The starting design is a 115-residue nanobody modelled against the ribosomal silencing factor RsfS from Candidatus Amoebophilus. Every structure and every effect on binding described here is a computer prediction, not a measurement.

Target sequence: MPQVKRKNETKVDLVTAIVEGMQDKKAQDISVLNLKKIGSAVASYFILCTGQASTQIEAIAEGIMEAAYEKSGQRPWRKEGFANREWILLDYVDIVVHIFHRDKRDLYGLDMLWGDAEITHF

Starting nanobody: QVQLQESGGGLVQPGGSLRLSCAASGSVSSIIWTGWYRQPPGKQREWVATIFYNDIILYADSVKGRFAISRDNAKNTVYLQMNDLKPEDTAVYYCNALSLEEQSWGQGTQVTVSS

The two are predicted to dock like this:
């Protein structure tokens, strides 16, 4: 990939690439949660979004991974949830991506749990 | 499936401490987070604290600085250390585990803070 330099990656570049991948696949309710002030967490950010169908959720996950690799040279070290595609988790260590079906996002109450996080909506 | 068993509840005076335990069994590797909830007498269940698989920890404002959640992965057990207990902390405390496929609850343990 000649246009991505692995040696010059920054965390801001990866966050941006993930959000753009979400937007390219028309994910909804895109939120970046800054966790740096909440505690001694390994991850600095959660990035959340919502899809309407299992096929869209899978396409969003694939779009995220493609954008992250093209712009930052990064792949998730852990990815889960592709069997049911109702909740996909992509773990980039400092950044954890959650892609929910609308019904599951409401059921799990995740938005309420983030009350002290600095949240940016897209 | 994941099964959860709480223990460690009891009667304590204001200012005292208790440590709750939530032992998990079954499909424990699938758990994304484990949390504590409580139900005060006559009130709705409310969230207390959560620990994620990657050790992110979140607390409700009412318990910050007084409660500490932790995990011992070798024992598949999550703890809630409760310090500086107040009468308003009186509740049944429930452990909750969430995986990508299901949510599991324990049966609860009673905590009573009374003079």
């Amino acid at each position: 990939m000649p246009q991505v330099k692995r040696k010059n990656e920054t965390k801001v570049d990866l966050v941006t690439a993930i959000v753009e991948g979400m937007q390219d696949k028309k994910a909804q309710d895109i939120s970046v949660l800054n966790l740096k002030k909440i505690g001694s967490a390994v991850a600095s950010y959660f990035i959340l979004c919502t899809g309407q169908a299992s096929t869209q959720i899978e396409a969003i996950a694939e779009g995220i991974m493609e954008a992250a690799y093209e712009k930052s040279g990064q792949r998730p070290w852990r990815k889960e949830g592709f069997a049911n595609r109702e909740w996909i988790l992509l773990d980039y260590v400092d950044i954890v991506v959650h892609i929910f079906h609308r019904d599951k996002r409401d059921l799990y109450g995740l938005d309420m749990l983030w009350g002290d996080a600095e949240i940016t909506h897209f | 499936q994941v099964q959860l068993q709480e223990s460690g509840g009891g009667l304590v005076q204001p200012g005292g401490s208790l440590r709750l335990s939530c032992a998990a069994s079954g499909s424990v590797s699938s758990i994304i987070w484990t949390g504590w909830y409580r139900q005060p007498p006559g009130k709705q269940r409310e969230w207390v604290a959560t620990i994620f698989y990657n050790d992110i920890i979140l607390y409700a404002d009412s318990v910050k600085g007084r409660f500490a959640i932790s995990r011992d992965n070798a024992k598949n057990t999550v703890y809630l250390q409760m310090n500086d207990l107040k009468p308003e902390d009186t509740a049944v405390y429930y452990c909750n585990a969430l995986s990508l496929e299901e949510q599991s609850w324990g049966q609860g343990t009673q905590v009573t803070v009374s003079s």

Numbering runs sequentially along each chain, and residues belong to the nanobody unless marked as the target's. In CDR1, I32 lies on target W87 and L89, and W33 on target W87 and L110. In CDR2, F52 and I56 meet target F46, Y53 hydrogen-bonds to target D91, and L58 rests on target I38, L113 and W114. CDR3 sets L98 and L100 against target W87. From the framework, W47 touches target L113, while K64 forms a salt bridge with target D116, which also lies near the like-charged D61.

Each mutant is made from, and compared with, the best design so far, called the parent.

In CDR2, Y53 lies against target R78 and L89 and hydrogen-bonds to target D91. What does Y53R do?

Result: The mutant scores below the parent and is dropped. It cannot be placed with confidence, so any explanation is tentative. Arginine could pair with target D91, but it gives up the ring and brings positive charge close to target R78.

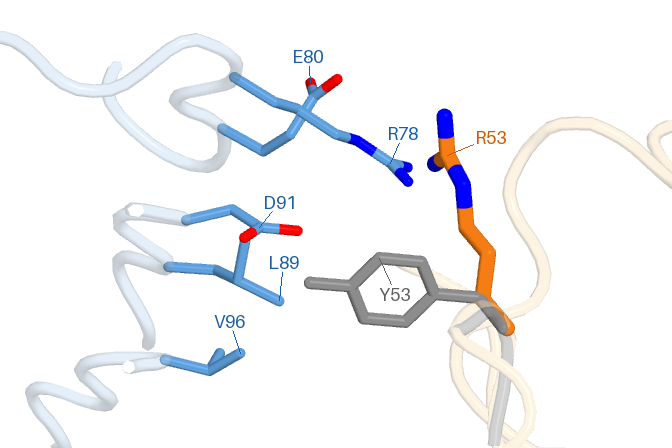
Y53R overlaid on the parent's pose near target R78, L89 and D91, with the old side chain gray, the new one orange and target residues blue. Here and below, any dashes link polar atoms that lie close in one sampled model; the text counts only contacts that most of the models share.

S30, in CDR1, makes no lasting contact with the target. How does S30F fare?

Result: The mutation is a predicted gain, and this mutant becomes the parent. F30 settles on target R78 and E80, both in strands. Charged side chains have nonpolar stems, and covering these with a flat ring probably outweighs the contacts lost elsewhere, between I32 and target L89 and between W33 and target W87.

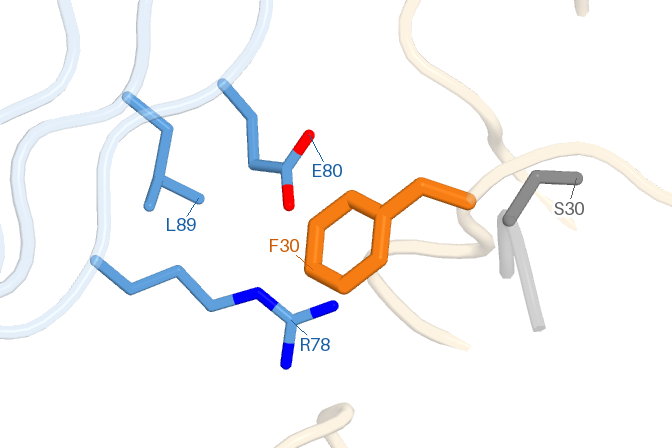
S30F beside target R78, E80 and L89.

With F30 resting on target R78 and E80, what follows from F30W?

Result: The calculation disfavors it, and F30 stays. No reliable pose emerges. The larger indole may not fit where a phenyl ring does.

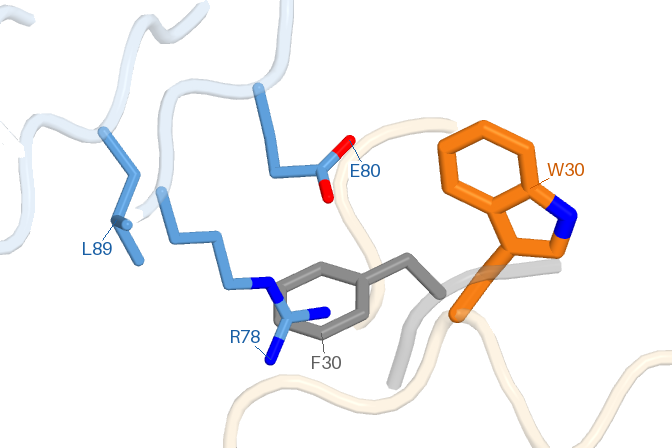
F30W with target R78, E80 and L89.

L58 in CDR2 touches target I38 and L113, and L100 in CDR3 touches target E80 and W87. What happens with L58F and L100F together?

Result: The mutant scores level with the parent and is not kept. F58 trades target L113 for L35 and W114, while F100 adds target G81 and L89. Both rings find room, but touching more residues brings no net predicted benefit.

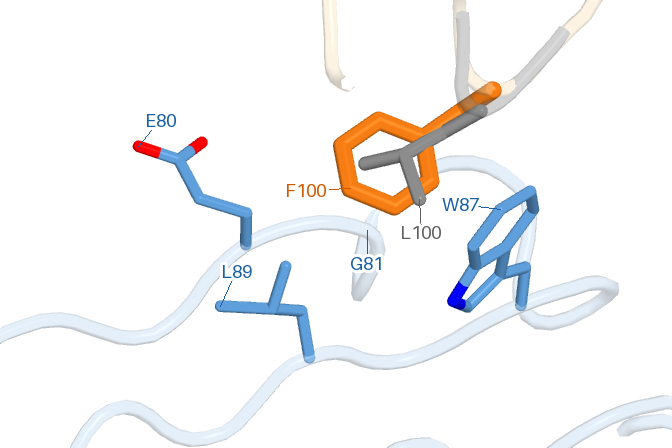
L100F among target E80, G81, W87 and L89.

F30 covers target R78 and E80, whereas D55 in CDR2 only grazes target S40. What is the effect of F30L with D55I?

Result: The predicted loss is large, and both mutations are discarded. The binding pose is uncertain. Losing the ring at 30 could be responsible, as could replacing a charged loop residue with a hydrophobic one, and this pair cannot separate the two.

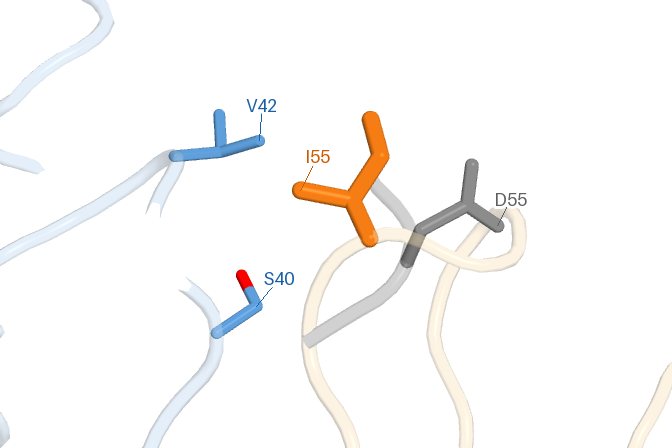
D55I overlaid on the parent's pose near target S40 and V42.

Y53 contacts target L89 and hydrogen-bonds to target D91, and nearby I56 leans on target F46. How do Y53M and I56Y compare?

Result: The mutant greatly underperforms in silico and is set aside, with no dependable pose. Methionine cannot replace the tyrosine's hydrogen bond, and the added bulk at 56 may also contribute.

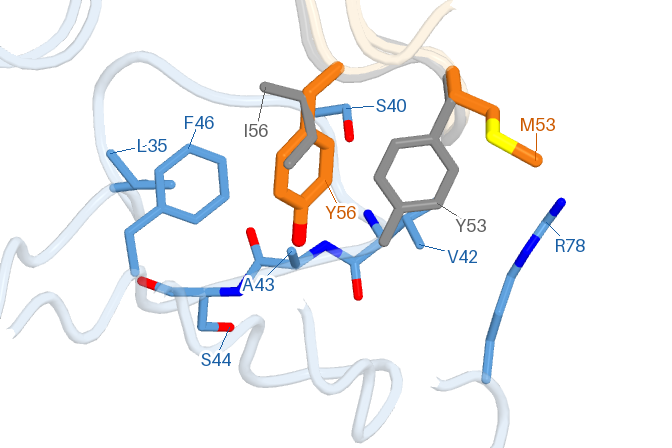
I56Y and Y53M overlaid on the parent's pose near target V42, A43, F46 and R78.

What does I56S do to the CDR2 position that leans on target F46?

Result: The predicted effect is neutral, so the parent stands. S56 leaves target F46, touches target A41 and hydrogen-bonds to the backbone of target V42, while I57 gains a backbone-to-backbone hydrogen bond with target S40. Polar contacts with this target loop appear to compensate for the lost hydrophobic packing.

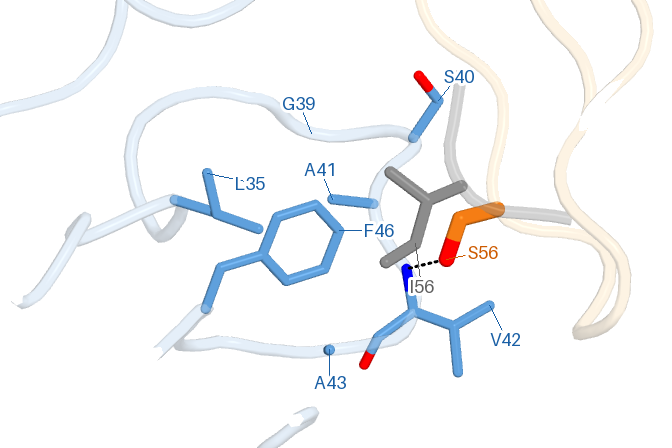
I56S with target S40, A41, V42 and F46.

Also in CDR2, T50 meets target M112, and I57 just brushes target I38 and S40. What comes of T50D with I57L?

Result: The calculation sees little difference, and neither mutation is retained. D50 loses target M112 and only skims target L113, while L57 stays as peripheral as before. Both positions seem to contribute little here.

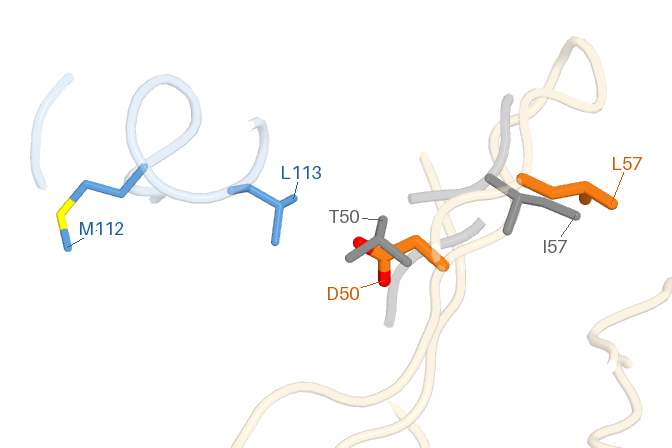
I57L and T50D with target M112 and L113.

L100 sits against target E80 and W87. How does L100Y perform?

Result: It scores below the parent and is dropped, without a trustworthy pose. Phenylalanine was accommodated here alongside L58F, so the extra hydroxyl may be the difficulty, though that comparison is indirect.

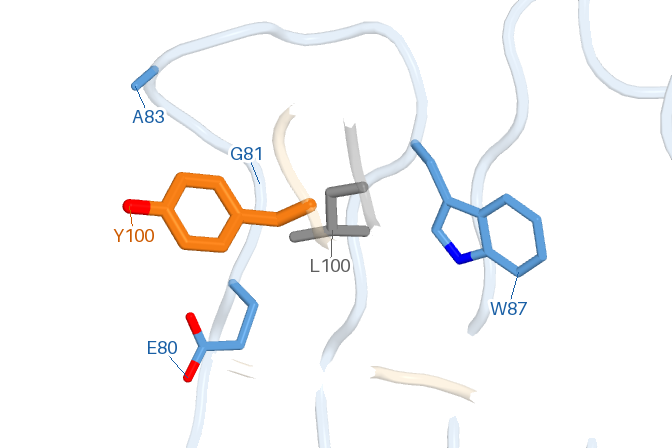
L100Y near target E80, G81, A83 and W87.

F30 lies on target R78 and E80, and L98 in CDR3 lies on target W87. What do F30Y and L98S do together?

Result: The predicted effect is negative, and the parent is unchanged. Y30 has no stable contact, while S98 still reaches target W87. Elsewhere, I32 regains target L89, W33 regains target W87, and Y53 touches target R78. This resembles the starting arrangement, suggesting that the benefit of F30 is lost, although the smaller side chain at 98 may cost something too.

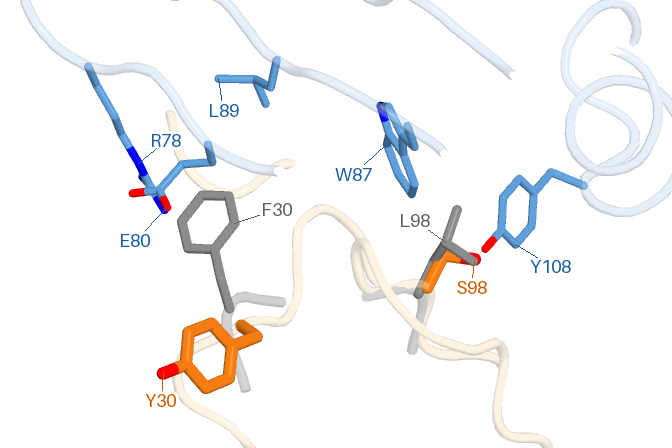
L98S and F30Y with target R78, E80, W87 and Y108.

T50 contacts target M112, and L100 contacts target E80 and W87. What about T50V combined with L100Y?

Result: This mutant underperforms in silico and is not kept. Its placement is again unclear. L100Y alone behaves similarly, so it may account for the loss, and T50V offers no evident rescue.

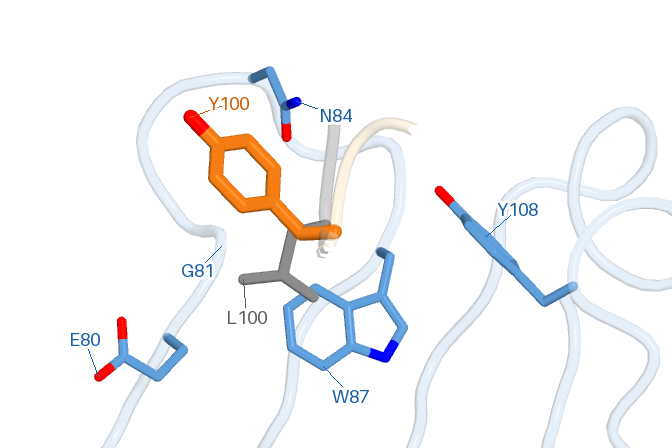
L100Y beside target E80, G81, N84 and W87.

Y53 spans target L89 and D91, hydrogen-bonding to the latter. What happens with Y53I?

Result: The calculation strongly disfavors it, so tyrosine stays. There is no secure pose to inspect, but as a single mutation it shows that hydrophobicity alone is not enough in the model. The position probably needs the tyrosine's flat ring, its hydroxyl reaching target D91, or both.

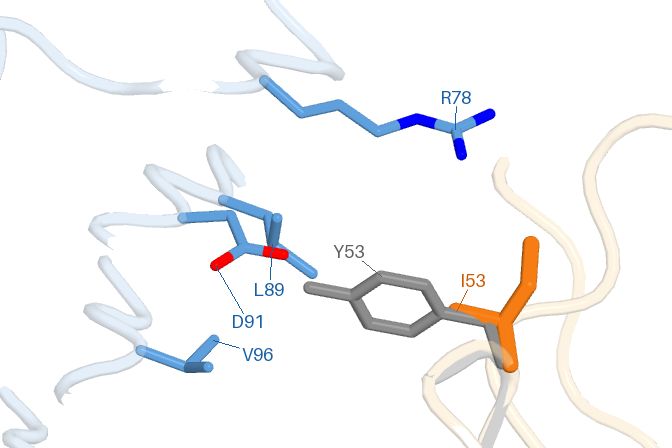
Y53I overlaid on the parent's pose near target R78, L89, D91 and V96.

F30 touches target R78 and E80, and L100 touches target E80 and W87. How does the pairing of F30Y and L100F fare?

Result: It scores far below the parent and is discarded, with no convincing pose. Each mutation has appeared before with a milder outcome. Since both positions border target E80, enlarging them together may crowd that spot.

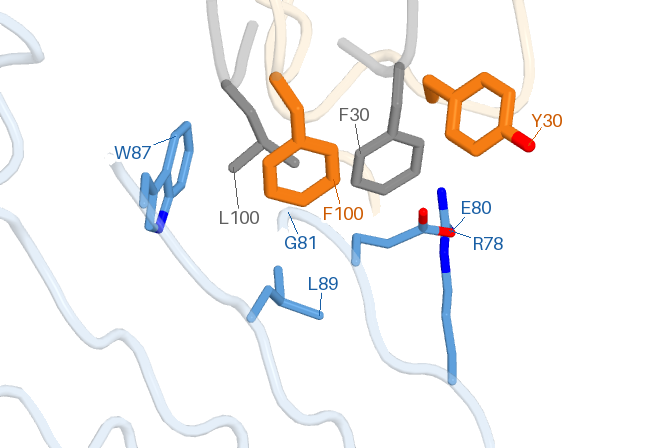
L100F and F30Y around target R78, E80, G81 and W87.

Y53 hydrogen-bonds to target D91, its neighbor N54 lightly touches target V42, A43 and V96, and L100 rests on target E80 and W87. What follows from Y53V, N54H and L100N?

Result: A large predicted loss follows, and none of the three is kept. The model finds no firm placement. Removing Y53 is a likely cause, given the other mutants there, but the other two mutations may add to it.

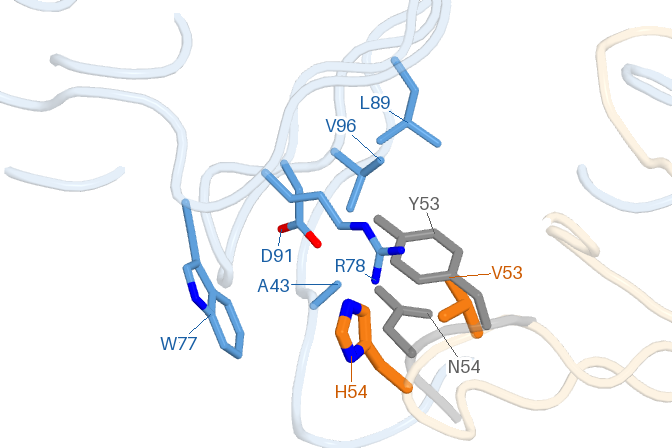
N54H and Y53V overlaid on the parent's pose near target A43, R78, L89 and D91.

F52 in CDR2 meets target F46, and L100 meets target E80 and W87. What is the effect of F52M with L100I?

Result: The mutant outperforms the parent in silico and replaces it. M52 keeps target F46, and I100 holds target W87 while exchanging target E80 for G81. I32 also recovers target L89, and W33 recovers target W87. Flexible methionine and compact isoleucine may let the loops seat better, though neither can be credited alone.

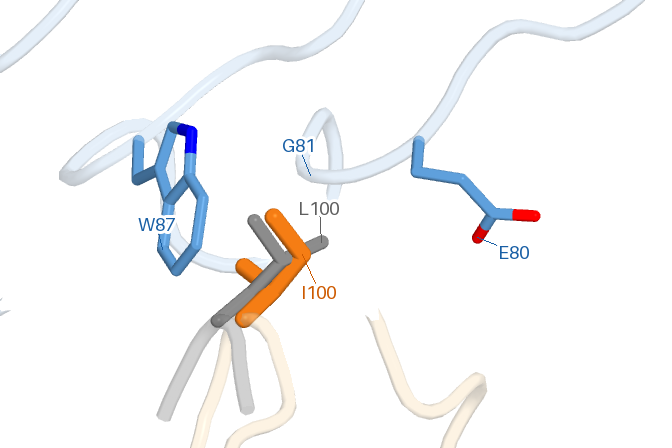
L100I with target E80, G81 and W87.

In this parent, I56 touches target A43 and F46, L98 touches target W87 and Y108, and Q103 in CDR3 grazes target L107. What do I56V, L98V and Q103S do?

Result: The calculation favors the trio, which is carried forward. V56 retains target F46, V98 retains target W87 and Y108, and S103 now lies against target Y108. I100 adds target E80. All three side chains are smaller, which may allow a closer approach, but their separate shares are unknown.

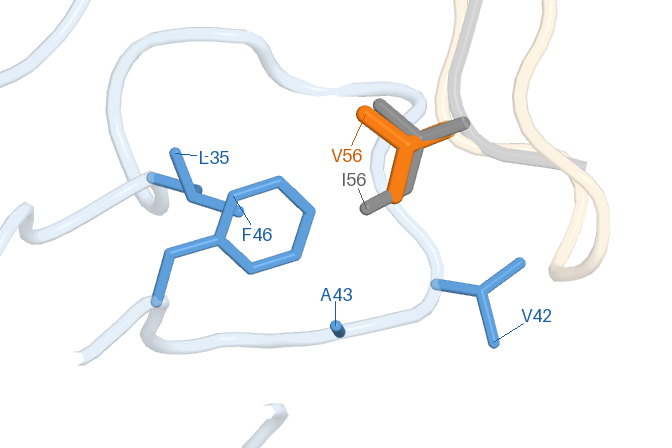
I56V near target L35, V42, A43 and F46.

I100 contacts target E80, G81 and W87, while E102 in CDR3 only brushes target Y108. How do I100Y and E102R perform?

Result: The predicted effect is strongly negative, and both are dropped. Y100 keeps target G81 and W87 but loses target E80, and R102 remains marginal. These modest shifts do not explain so large a loss. Tyrosine at 100 has been disfavored before, and the charge reversal may matter too.

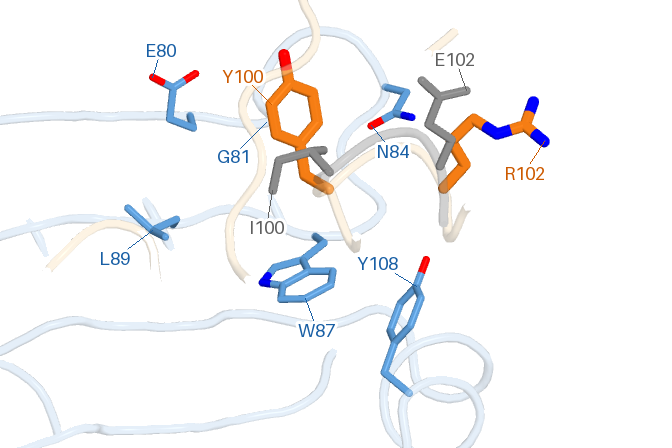
I100Y and E102R with target E80, G81, W87 and Y108.

W33 in CDR1 lies against target W87, Y108 and L110, and L58 against target I38, M112 and L113. What happens with W33F and L58V?

Result: The mutant scores below the parent and is set aside. F33 loses target W87, and V58 reaches only target L113. Both smaller side chains probably leave hydrophobic surface uncovered.

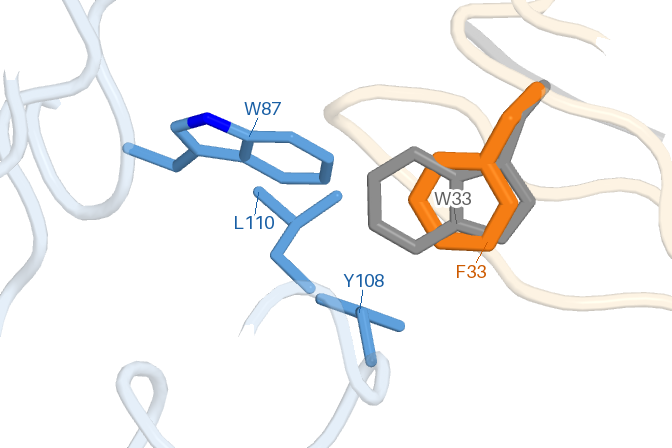
W33F beside target W87, Y108 and L110.

What does W33F do on its own, where the tryptophan touches target W87, Y108 and L110?

Result: It too is a predicted loss, so W33 stays. This time F33 keeps target W87 and Y108 but loses target L110. In both mutants, phenylalanine seems too small to span what tryptophan covers.

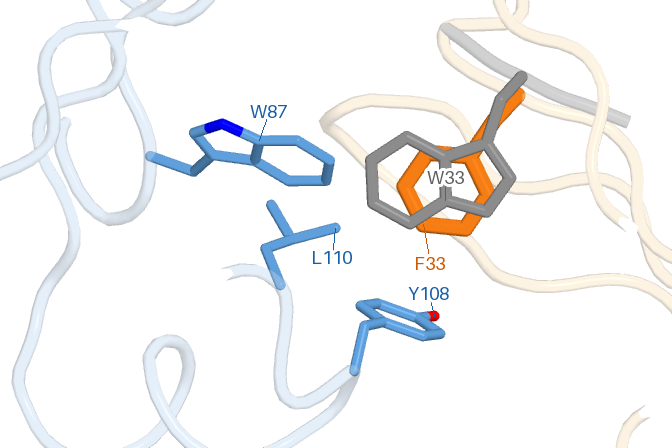
W33F alone, with target W87, Y108 and L110.

The best design overall carries S30F, F52M, I56V, L98V, L100I and Q103S. It scores far above the starting design in the calculation, although its predicted interface is only moderately confident.

Final nanobody: QVQLQESGGGLVQPGGSLRLSCAASGSVSFIIWTGWYRQPPGKQREWVATIMYNDVILYADSVKGRFAISRDNAKNTVYLQMNDLKPEDTAVYYCNAVSIEESSWGQGTQVTVSS

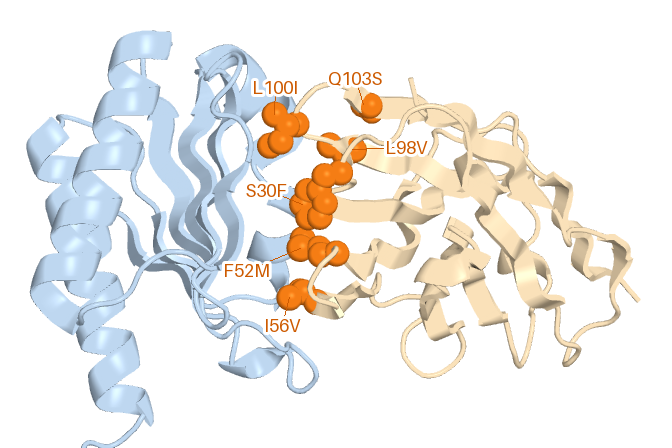
The whole final complex, with the target pale blue, the nanobody pale orange and side chains that differ from the start as orange spheres.

For this target, the predictions favor aromatic residues of a particular shape at three positions: phenylalanine at 30 over target R78 and E80, tryptophan at 33 across target W87, Y108 and L110, and tyrosine at 53, packed on target L89 and hydrogen-bonded to target D91.

Around these, they favor modest aliphatic side chains: I32, V98 and I100 surrounding target W87, and M52 and V56 on target F46, with a small S103 against target Y108. Most of these arrived in groups, so the evidence supports the combinations more than any one residue. L58 covers the target's helical I38, M112 and L113. Framework W47 on target M112 and the salt bridge from K64 to target D116 complete the interface, but neither is tested. Positions 50 and 57 look tolerant, and 56 also accepts a serine that bonds to the target's backbone.

The predictions argue against replacing Y53, shrinking W33, exchanging F30 even for another aromatic, or putting tyrosine at 100.